The starting design is a 93-residue minibinder that rests its second and third helices against a HAD-IA family hydrolase from Bullifex. All structures and outcomes here are a model's predictions, plausible but never measured.

Target: MNRLYIFDLGGVLIKNFHTLPEMAKIMGVSEKELNDDFELYARPLMEGYMSTNDYYDHLLTHYGYKVNGDFFKDTFHPVRNEVMIEIAGKLKAKGNKTAIGSNTFAPHWPIIDKLDIRKSFTNCYASHEIHLIKPDKEFWLYIMDKEGFTPENTTFVDDYIENIEGAAALGIETFHYTGDDEALLNFFKDRI

Starting design: SPLTEEEIEEIERKVEHLIKNPEENVDDFLKGYLRVLGKAAKQGLIPRSEYPQIYKDVLEVQKADLGEKVKIFKRFKKVLKDIKKYLRERLAQ

The predicted pose of the binder on its target:
């Protein structure tokens, strides 16, 4: 029986995806200070109700830092997580539906597209495009409706426990990926 | 952690103070307000149709003149009142 497999990007399909440490260094502020500030705006940014230019205006007002170029894009240096991408490709080759389900925003996508990850996936769902964000239940309900699947026939892979808990509350099978590739391969061994 | 009525009421008191003193710095209020909004959104307490105006007001209050700030603060107060109402309705179920 075919299943829907929804994969997170950051910490799952890609590694080295954090921008805030490099941004904080460039701005001359602590990582903690920038992280605390970003957390106040993360939801509207990733849901697409606030543009990255709006956030840059905030950085100018609050920190006096004038962003040159595209700060979120220029500090984003991801690499492929080959084991995870291979698993997604094998699931798709067996006739399953594979989707990316990511809390992201627009500046990262030109860089992500250069990693050539999308070919292993039937569809890609970015929070800023659909205006829905993990761990809100509507995020998974939207994807499952678009793909024609139910919670009982869906699996969700993410590294962030709150997203795992959000999906599990809907009855979705979950795999909390902690970077343990042995556990990952064991979970998927009979499906690939 | 789940949003509580006490958290909402704390932020309500801050916005009531800002309505009376609109020249005061908004940063402390905005931190609390954004935290309440995030929890409320996570719990589905805000109709999704309201998000564009809510976040537009958050951006605009930081650079608005005093007359416009008071109008925005009154809208923040209404949002908080609505969230408190929705929370009470959710807990009664």
């Amino acid at each position: 029986m075919n299943r829907l497999y929804i994969f997170d990007l950051g910490g799952v399909l890609i590694k080295n995806f954090h921008t805030l440490p490099e941004m904080a260094k460039i701005m001359g502020v602590s990582e903690k200070e920038l992280n605390d500030d970003f957390e106040l705006y993360a939801r509207p940014l990733m849901e697409g109700y606030m543009s990255t230019n709006d956030y840059y205006d905030h950085l100018l007002t609050h920190y006096g830092y004038k962003v040159n170029g595209d700060f979120f894009k220029d500090t984003f240096h991801p690499v492929r997580n080959e084991v995870m991408i291979e698993i997604a490709g094998k699931l798709k080759a067996k006739g399953n539906k594979t989707a990316i389900g990511s809390n992201t925003f627009a500046p990262h996508w030109p860089i992500i597209d250069k990693l050539d990850i999308r070919k292993s996936f039937t569809n890609c769902y970015a929070s800023h495009e659909i205006h829905l964000i993990k761990p809100d239940k509507e995020f998974w309900l939207y994807i499952m409706d678009k793909e024609g699947f139910t919670p009982e026939n869906t699996t969700f892979v993410d590294d962030y426990i709150e997203n795992i808990e959000g999906a599990a509350a809907l009855g979705i099978e979950t795999f909390h990926y902690t970077g343990d590739d042995e556990a990952l391969l064991n979970f998927f061994k009979d499906r690939i | 952690s789940p949003l509580t009525e006490e958290e909402i009421e704390e932020i309500e008191r801050k916005v009531e103070h800002l309505i009376k003193n609109p020249e005061e710095n908004v940063d402390d209020f905005l931190k609390g307000y954004l935290r309440v909004l995030g929890k409320a959104a996570k719990q589905g307490l805000i109709p999704r149709s309201e998000y564009p105006q809510i976040y537009k007001d958050v951006l605009e209050v930081q650079k608005a003149d005093l007359g416009e700030k008071v109008k925005i603060f009154k809208r923040f107060k209404k949002v908080l009142k609505d969230i408190k109402k929705y929370l009470r309705e959710r807990l009664a179920q």

From binder helix 2, K31 and L34 lie against the target's L40, while K42 reaches its P135 and E162. From helix 3, R48 meets a cluster of target acids, and Y51, P52 and Y55 gather around the target's Y49. Each variant edits the template, the best binder so far.

## Alanine 55, lysine 59

Does a variant with Y to A at position 55 and L to K at position 59 retain less affinity than the template? Yes, far less is predicted. On helix 3, Y55 covers the target's P44 and Y49, and L59 meets its M50 and D54. The variant finds no reliable placement, perhaps because both edits give up hydrophobic packing.

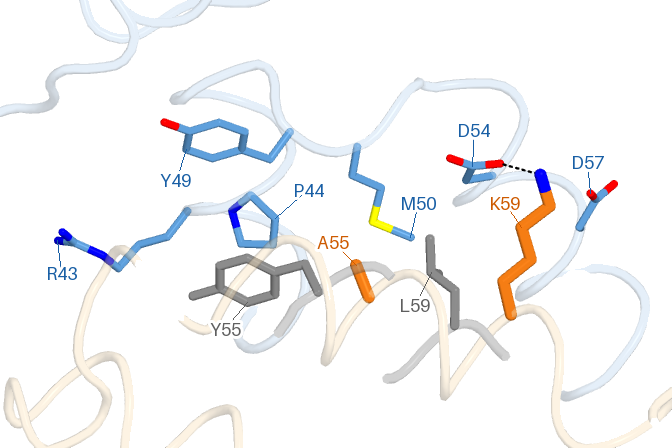
Y to A at position 55 and L to K at position 59 near the target's P44, Y49, M50 and D54, with old side chains gray, new ones orange and target residues blue. In every panel, a dashed line is a polar contact in that particular model; a bond that most other predictions lack is treated as absent in the text.

## Glycine 41, alanine 48

Would A to G at position 41 with R to A at position 48 be expected to raise or lower binding? Lower it sharply, most likely. The template's A41 rests against the target's R43, while R48 forms salt bridges with its E47, D136 and E138. Alanine cannot pair with these acids, and glycine may loosen helix 2. The model cannot place this variant with confidence.

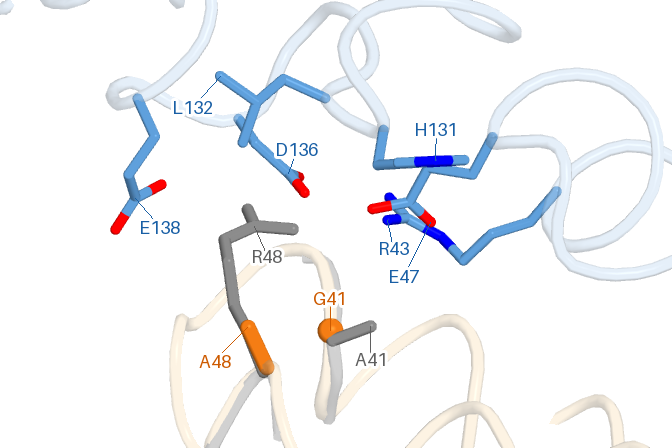
A to G at position 41 and R to A at position 48, overlaid on the template's pose near the target's R43, E47, D136 and E138.

## Threonine 42

Is K to T at position 42 harmful or helpful? Neither, the model suggests. Lysine contacts the target's P135 and pairs with its E162, whereas the shorter threonine only grazes its R43 and D136. That salt bridge seems dispensable.

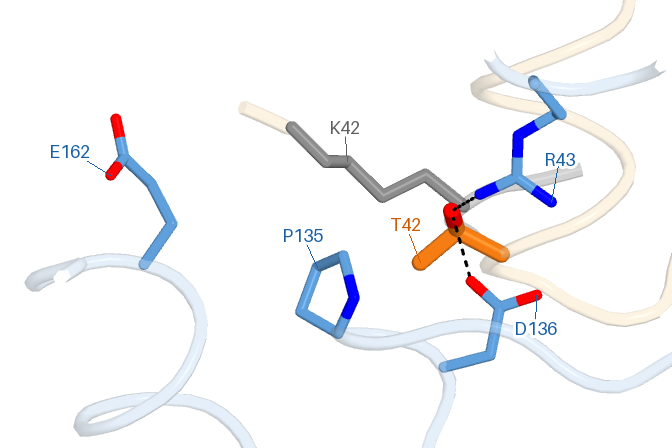
K to T at position 42, with the target's R43, P135, D136 and E162.

## Tyrosine 34, leucine 55

Could L to Y at position 34 with Y to L at position 55 cost the binder some grip? Yes, the predicted grip loosens greatly, and the pose becomes uncertain. The template's L34 nestles against the target's L40 and Y41, where tyrosine may be too bulky. Alternatively, leucine at 55 may poorly replace a flat ring against the target's P44 and Y49.

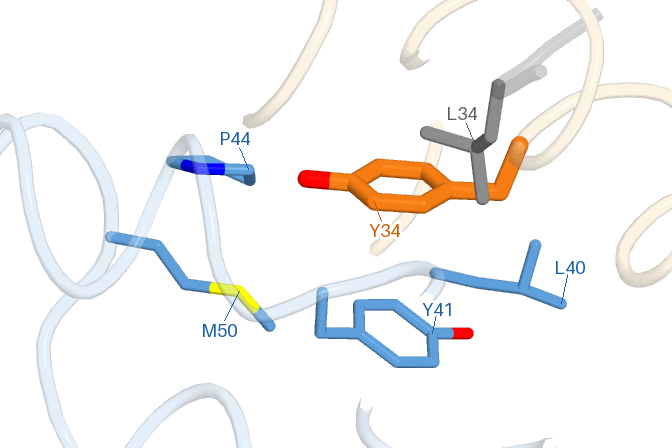
L to Y at position 34, with the target's L40, Y41, P44 and M50.

## Asparagine 55, tryptophan 59

Does Y to N at position 55 with L to W at position 59 favour binding or disfavour it? It strongly disfavours it in the model, leaving no dependable pose. Small, polar asparagine probably cannot cover the target's P44 and Y49, and tryptophan may crowd its M50 and D54.

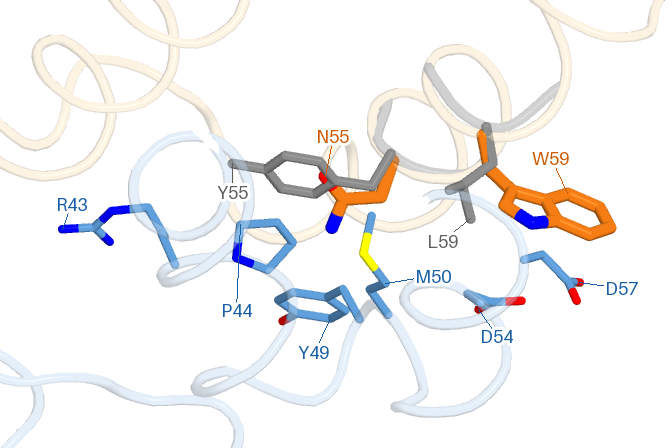
Y to N at position 55 and L to W at position 59, overlaid on the template's pose near the target's P44, Y49, M50 and D54.

## Tyrosine 42

Does K to Y at position 42 leave less affinity than the template has? Yes, less is predicted. Tyrosine keeps the contact with the target's P135 but drops the bridge to its E162, and binder R48 now sits near the target's like-charged R43. Since threonine loses that bridge harmlessly, the rigid ring or the new repulsion is the likelier cause.

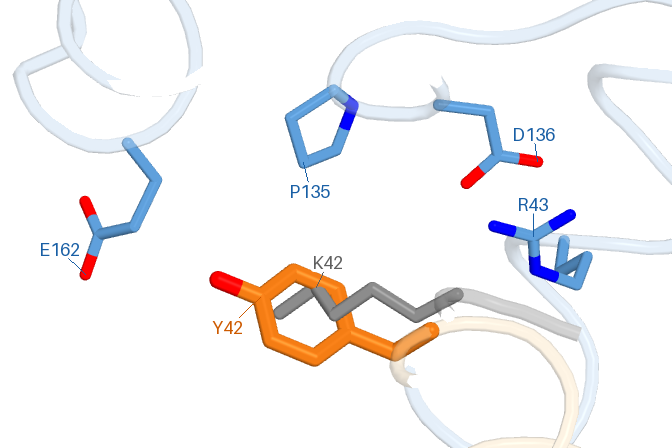
K to Y at position 42, with the target's R43, P135, D136 and E162.

## Serine 27, glutamate 48

Should D to S at position 27 with R to E at position 48 raise or lower binding? Lower it, the model predicts. Either residue at 27 only brushes the target's H62. Glutamate at 48 hydrogen-bonds to the target's Y49 but forfeits arginine's salt bridges, and binder K42 loses its own. Reversing a charge beside an acidic cluster is a plausible cause.

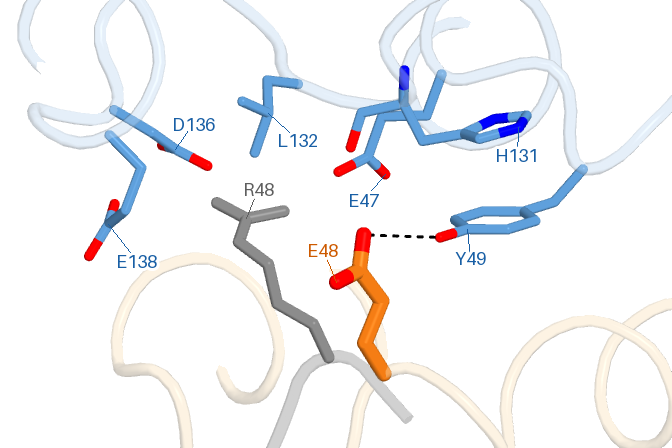
R to E at position 48, with the target's E47, Y49, D136 and E138.

## Asparagine 38, serine 41

Is G to N at position 38 with A to S at position 41 harmful or helpful? Very helpful, by prediction, and this variant becomes the template. Glycine on helix 2 hardly reaches the target's R43. Asparagine lies against it and hydrogen-bonds to the target's backbone at E39 and L40, which may anchor the helix. Serine contacts the target's R43 much as alanine does.

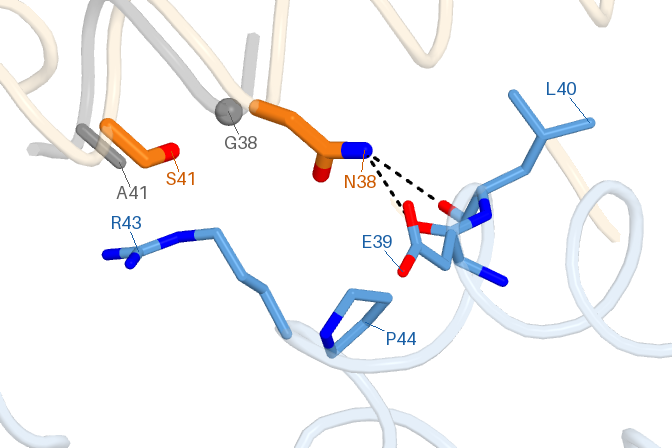
G to N at position 38 and A to S at position 41, with the target's E39, L40, R43 and P44.

## Methionine 35, histidine 55

Could R to M at position 35 with Y to H at position 55 weaken the binder's grip? Yes, the modelled grip loosens greatly. Position 35 skims the target's L40 either way. The template's Y55 now spans the target's P44, Y49 and M50, but histidine misses M50. Its smaller, more polar ring is the likelier culprit, though the edits are not separated.

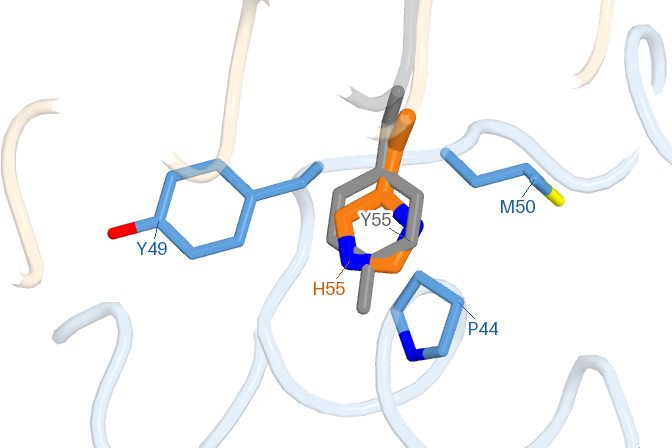
Y to H at position 55, with the target's P44, Y49 and M50.

## Lysine 51

Does Y to K at position 51 favour binding or disfavour it? Favours it, in the model, and the edit joins the template. Lysine on helix 3 keeps tyrosine's contact with the target's Y49 and adds a salt bridge to its E47. That pairing apparently outweighs having the target's positive R43 nearby.

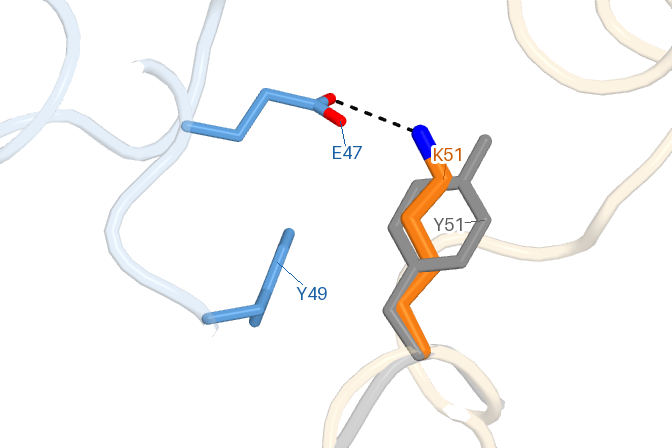
Y to K at position 51, with the target's E47 and Y49.

## Arginine 42, asparagine 62

Does K to R at position 42 with Q to N at position 62 leave less affinity? No, about the same is predicted. Arginine trades lysine's bridge to the target's E162 for contact with its P135. Asparagine gives up glutamine's faint contacts with the target's Y41, H58 and T61, and binder D27 loses a hydrogen bond to the target's H62. The template stands.

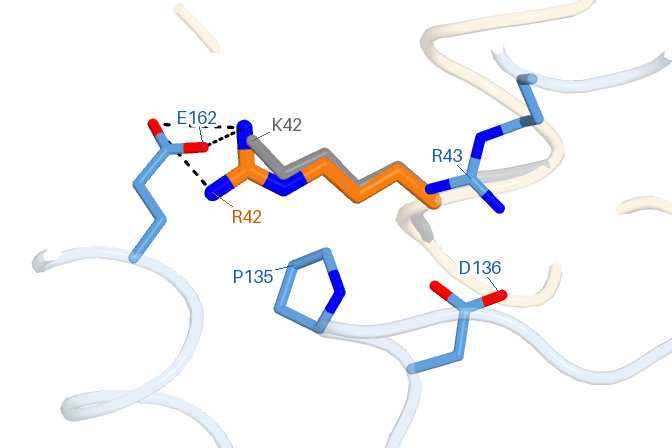
K to R at position 42, with the target's R43, P135, D136 and E162.

## Aspartate 51

Would K to D at position 51 be expected to raise or lower binding? Lower it, most likely. Aspartate still touches the target's Y49, but faces its E47 with a like charge where lysine forms a salt bridge. Binder Y55 and V58 also lose the target's M50. Charge seems to matter here.

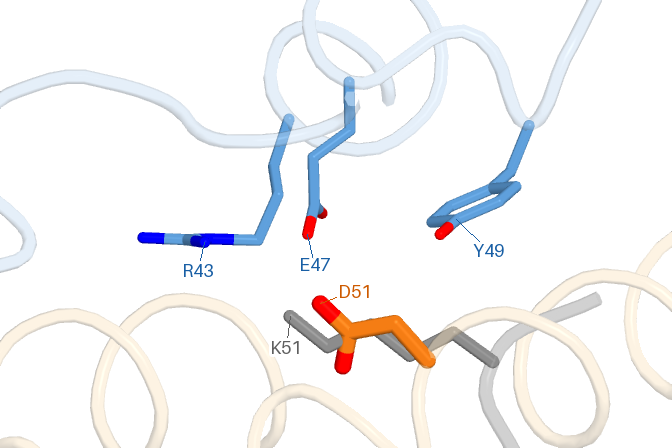
K to D at position 51, with the target's R43, E47 and Y49.

## Alanine 41, arginine 51

Is S to A at position 41 with K to R at position 51 harmful or helpful? Neither, by prediction, so the template stays. Arginine preserves lysine's contacts with the target's E47 and Y49, while alanine meets its R43 more lightly than serine. This hints that binder N38 matters more than S41 in their joint gain.

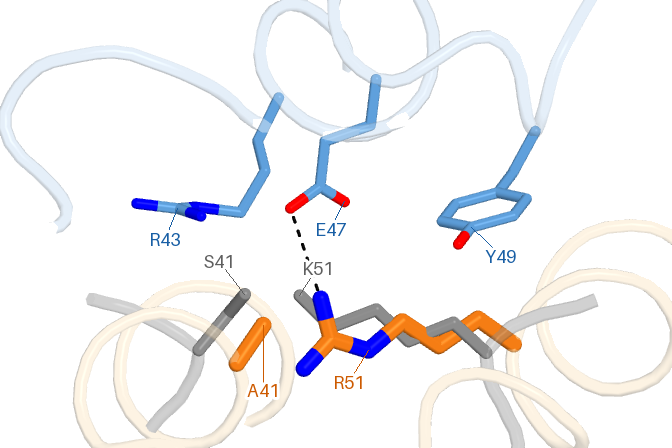
S to A at position 41 and K to R at position 51, with the target's R43, E47 and Y49.

## Lysine 35, asparagine 62

Could R to K at position 35 with Q to N at position 62 cost some grip? No, the predicted grip stays about as before, and neither edit is kept. Lysine sits more closely against the target's L40 than arginine, while asparagine again makes no lasting contact. Both positions seem to tolerate conservative swaps.

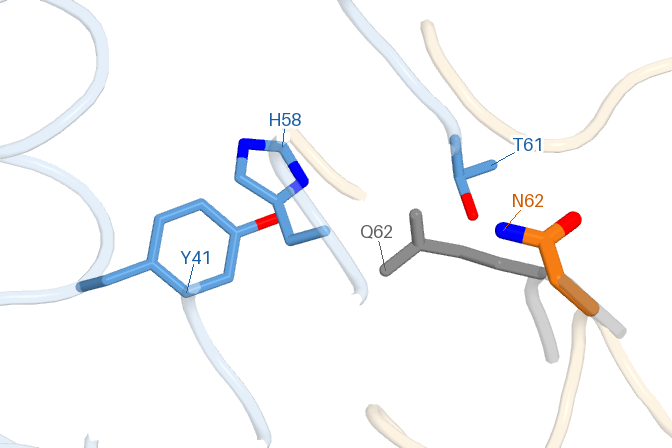
Q to N at position 62, with the target's Y41, H58 and T61.

## Arginine 42, alanine 59

Does K to R at position 42 with L to A at position 59 favour binding or disfavour it? Favours it, the model predicts, and both edits are kept. Arginine leaves the target's E162 to lie on its P135 and pair with its D136, despite its R43 nearby. Alanine gives up the target's M50 but keeps its D54. Binder S41 gains a hydrogen bond to the target's R43, and Q62 settles against its T61. The shorter side chain may let helix 3 seat differently, but neither edit is tested alone.

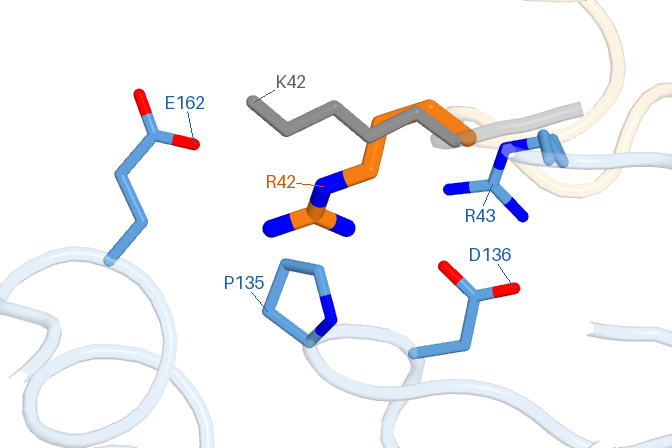
K to R at position 42, with the target's R43, P135, D136 and E162.

## What the target wants

The best design carries N38, S41, R42, K51 and A59. It has a confidently modelled interface and is predicted to bind far better than the start.

Final design: SPLTEEEIEEIERKVEHLIKNPEENVDDFLKGYLRVLNKASRQGLIPRSEKPQIYKDVAEVQKADLGEKVKIFKRFKKVLKDIKKYLRERLAQ

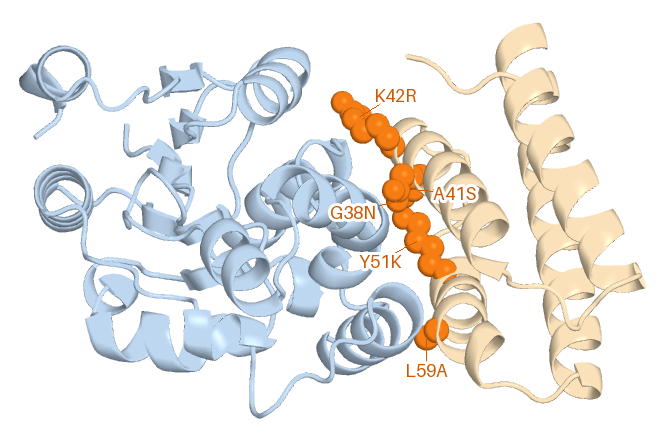
The final complex, with the target pale blue, the binder pale orange and side chains that differ from the start as orange spheres.

On binder helix 2, the predictions favour keeping leucine at 34 against the target's L40 and Y41, asparagine at 38 to hydrogen-bond to its backbone, and a small residue at 41 beside its R43. Position 42 accepts lysine, threonine or arginine.

On helix 3, they favour tyrosine at 55 across the target's P44, Y49 and M50, a positive side chain at 51 facing its E47, and room for something as small as alanine at 59. Arginine at 48 is worth keeping, though its only listed partner in the final model is the target's L132.

The predictions argue against tyrosine at 42, acids at 51 and probably 48, and replacing Y55. Every variant without that tyrosine fares far worse, although each also carries a second edit.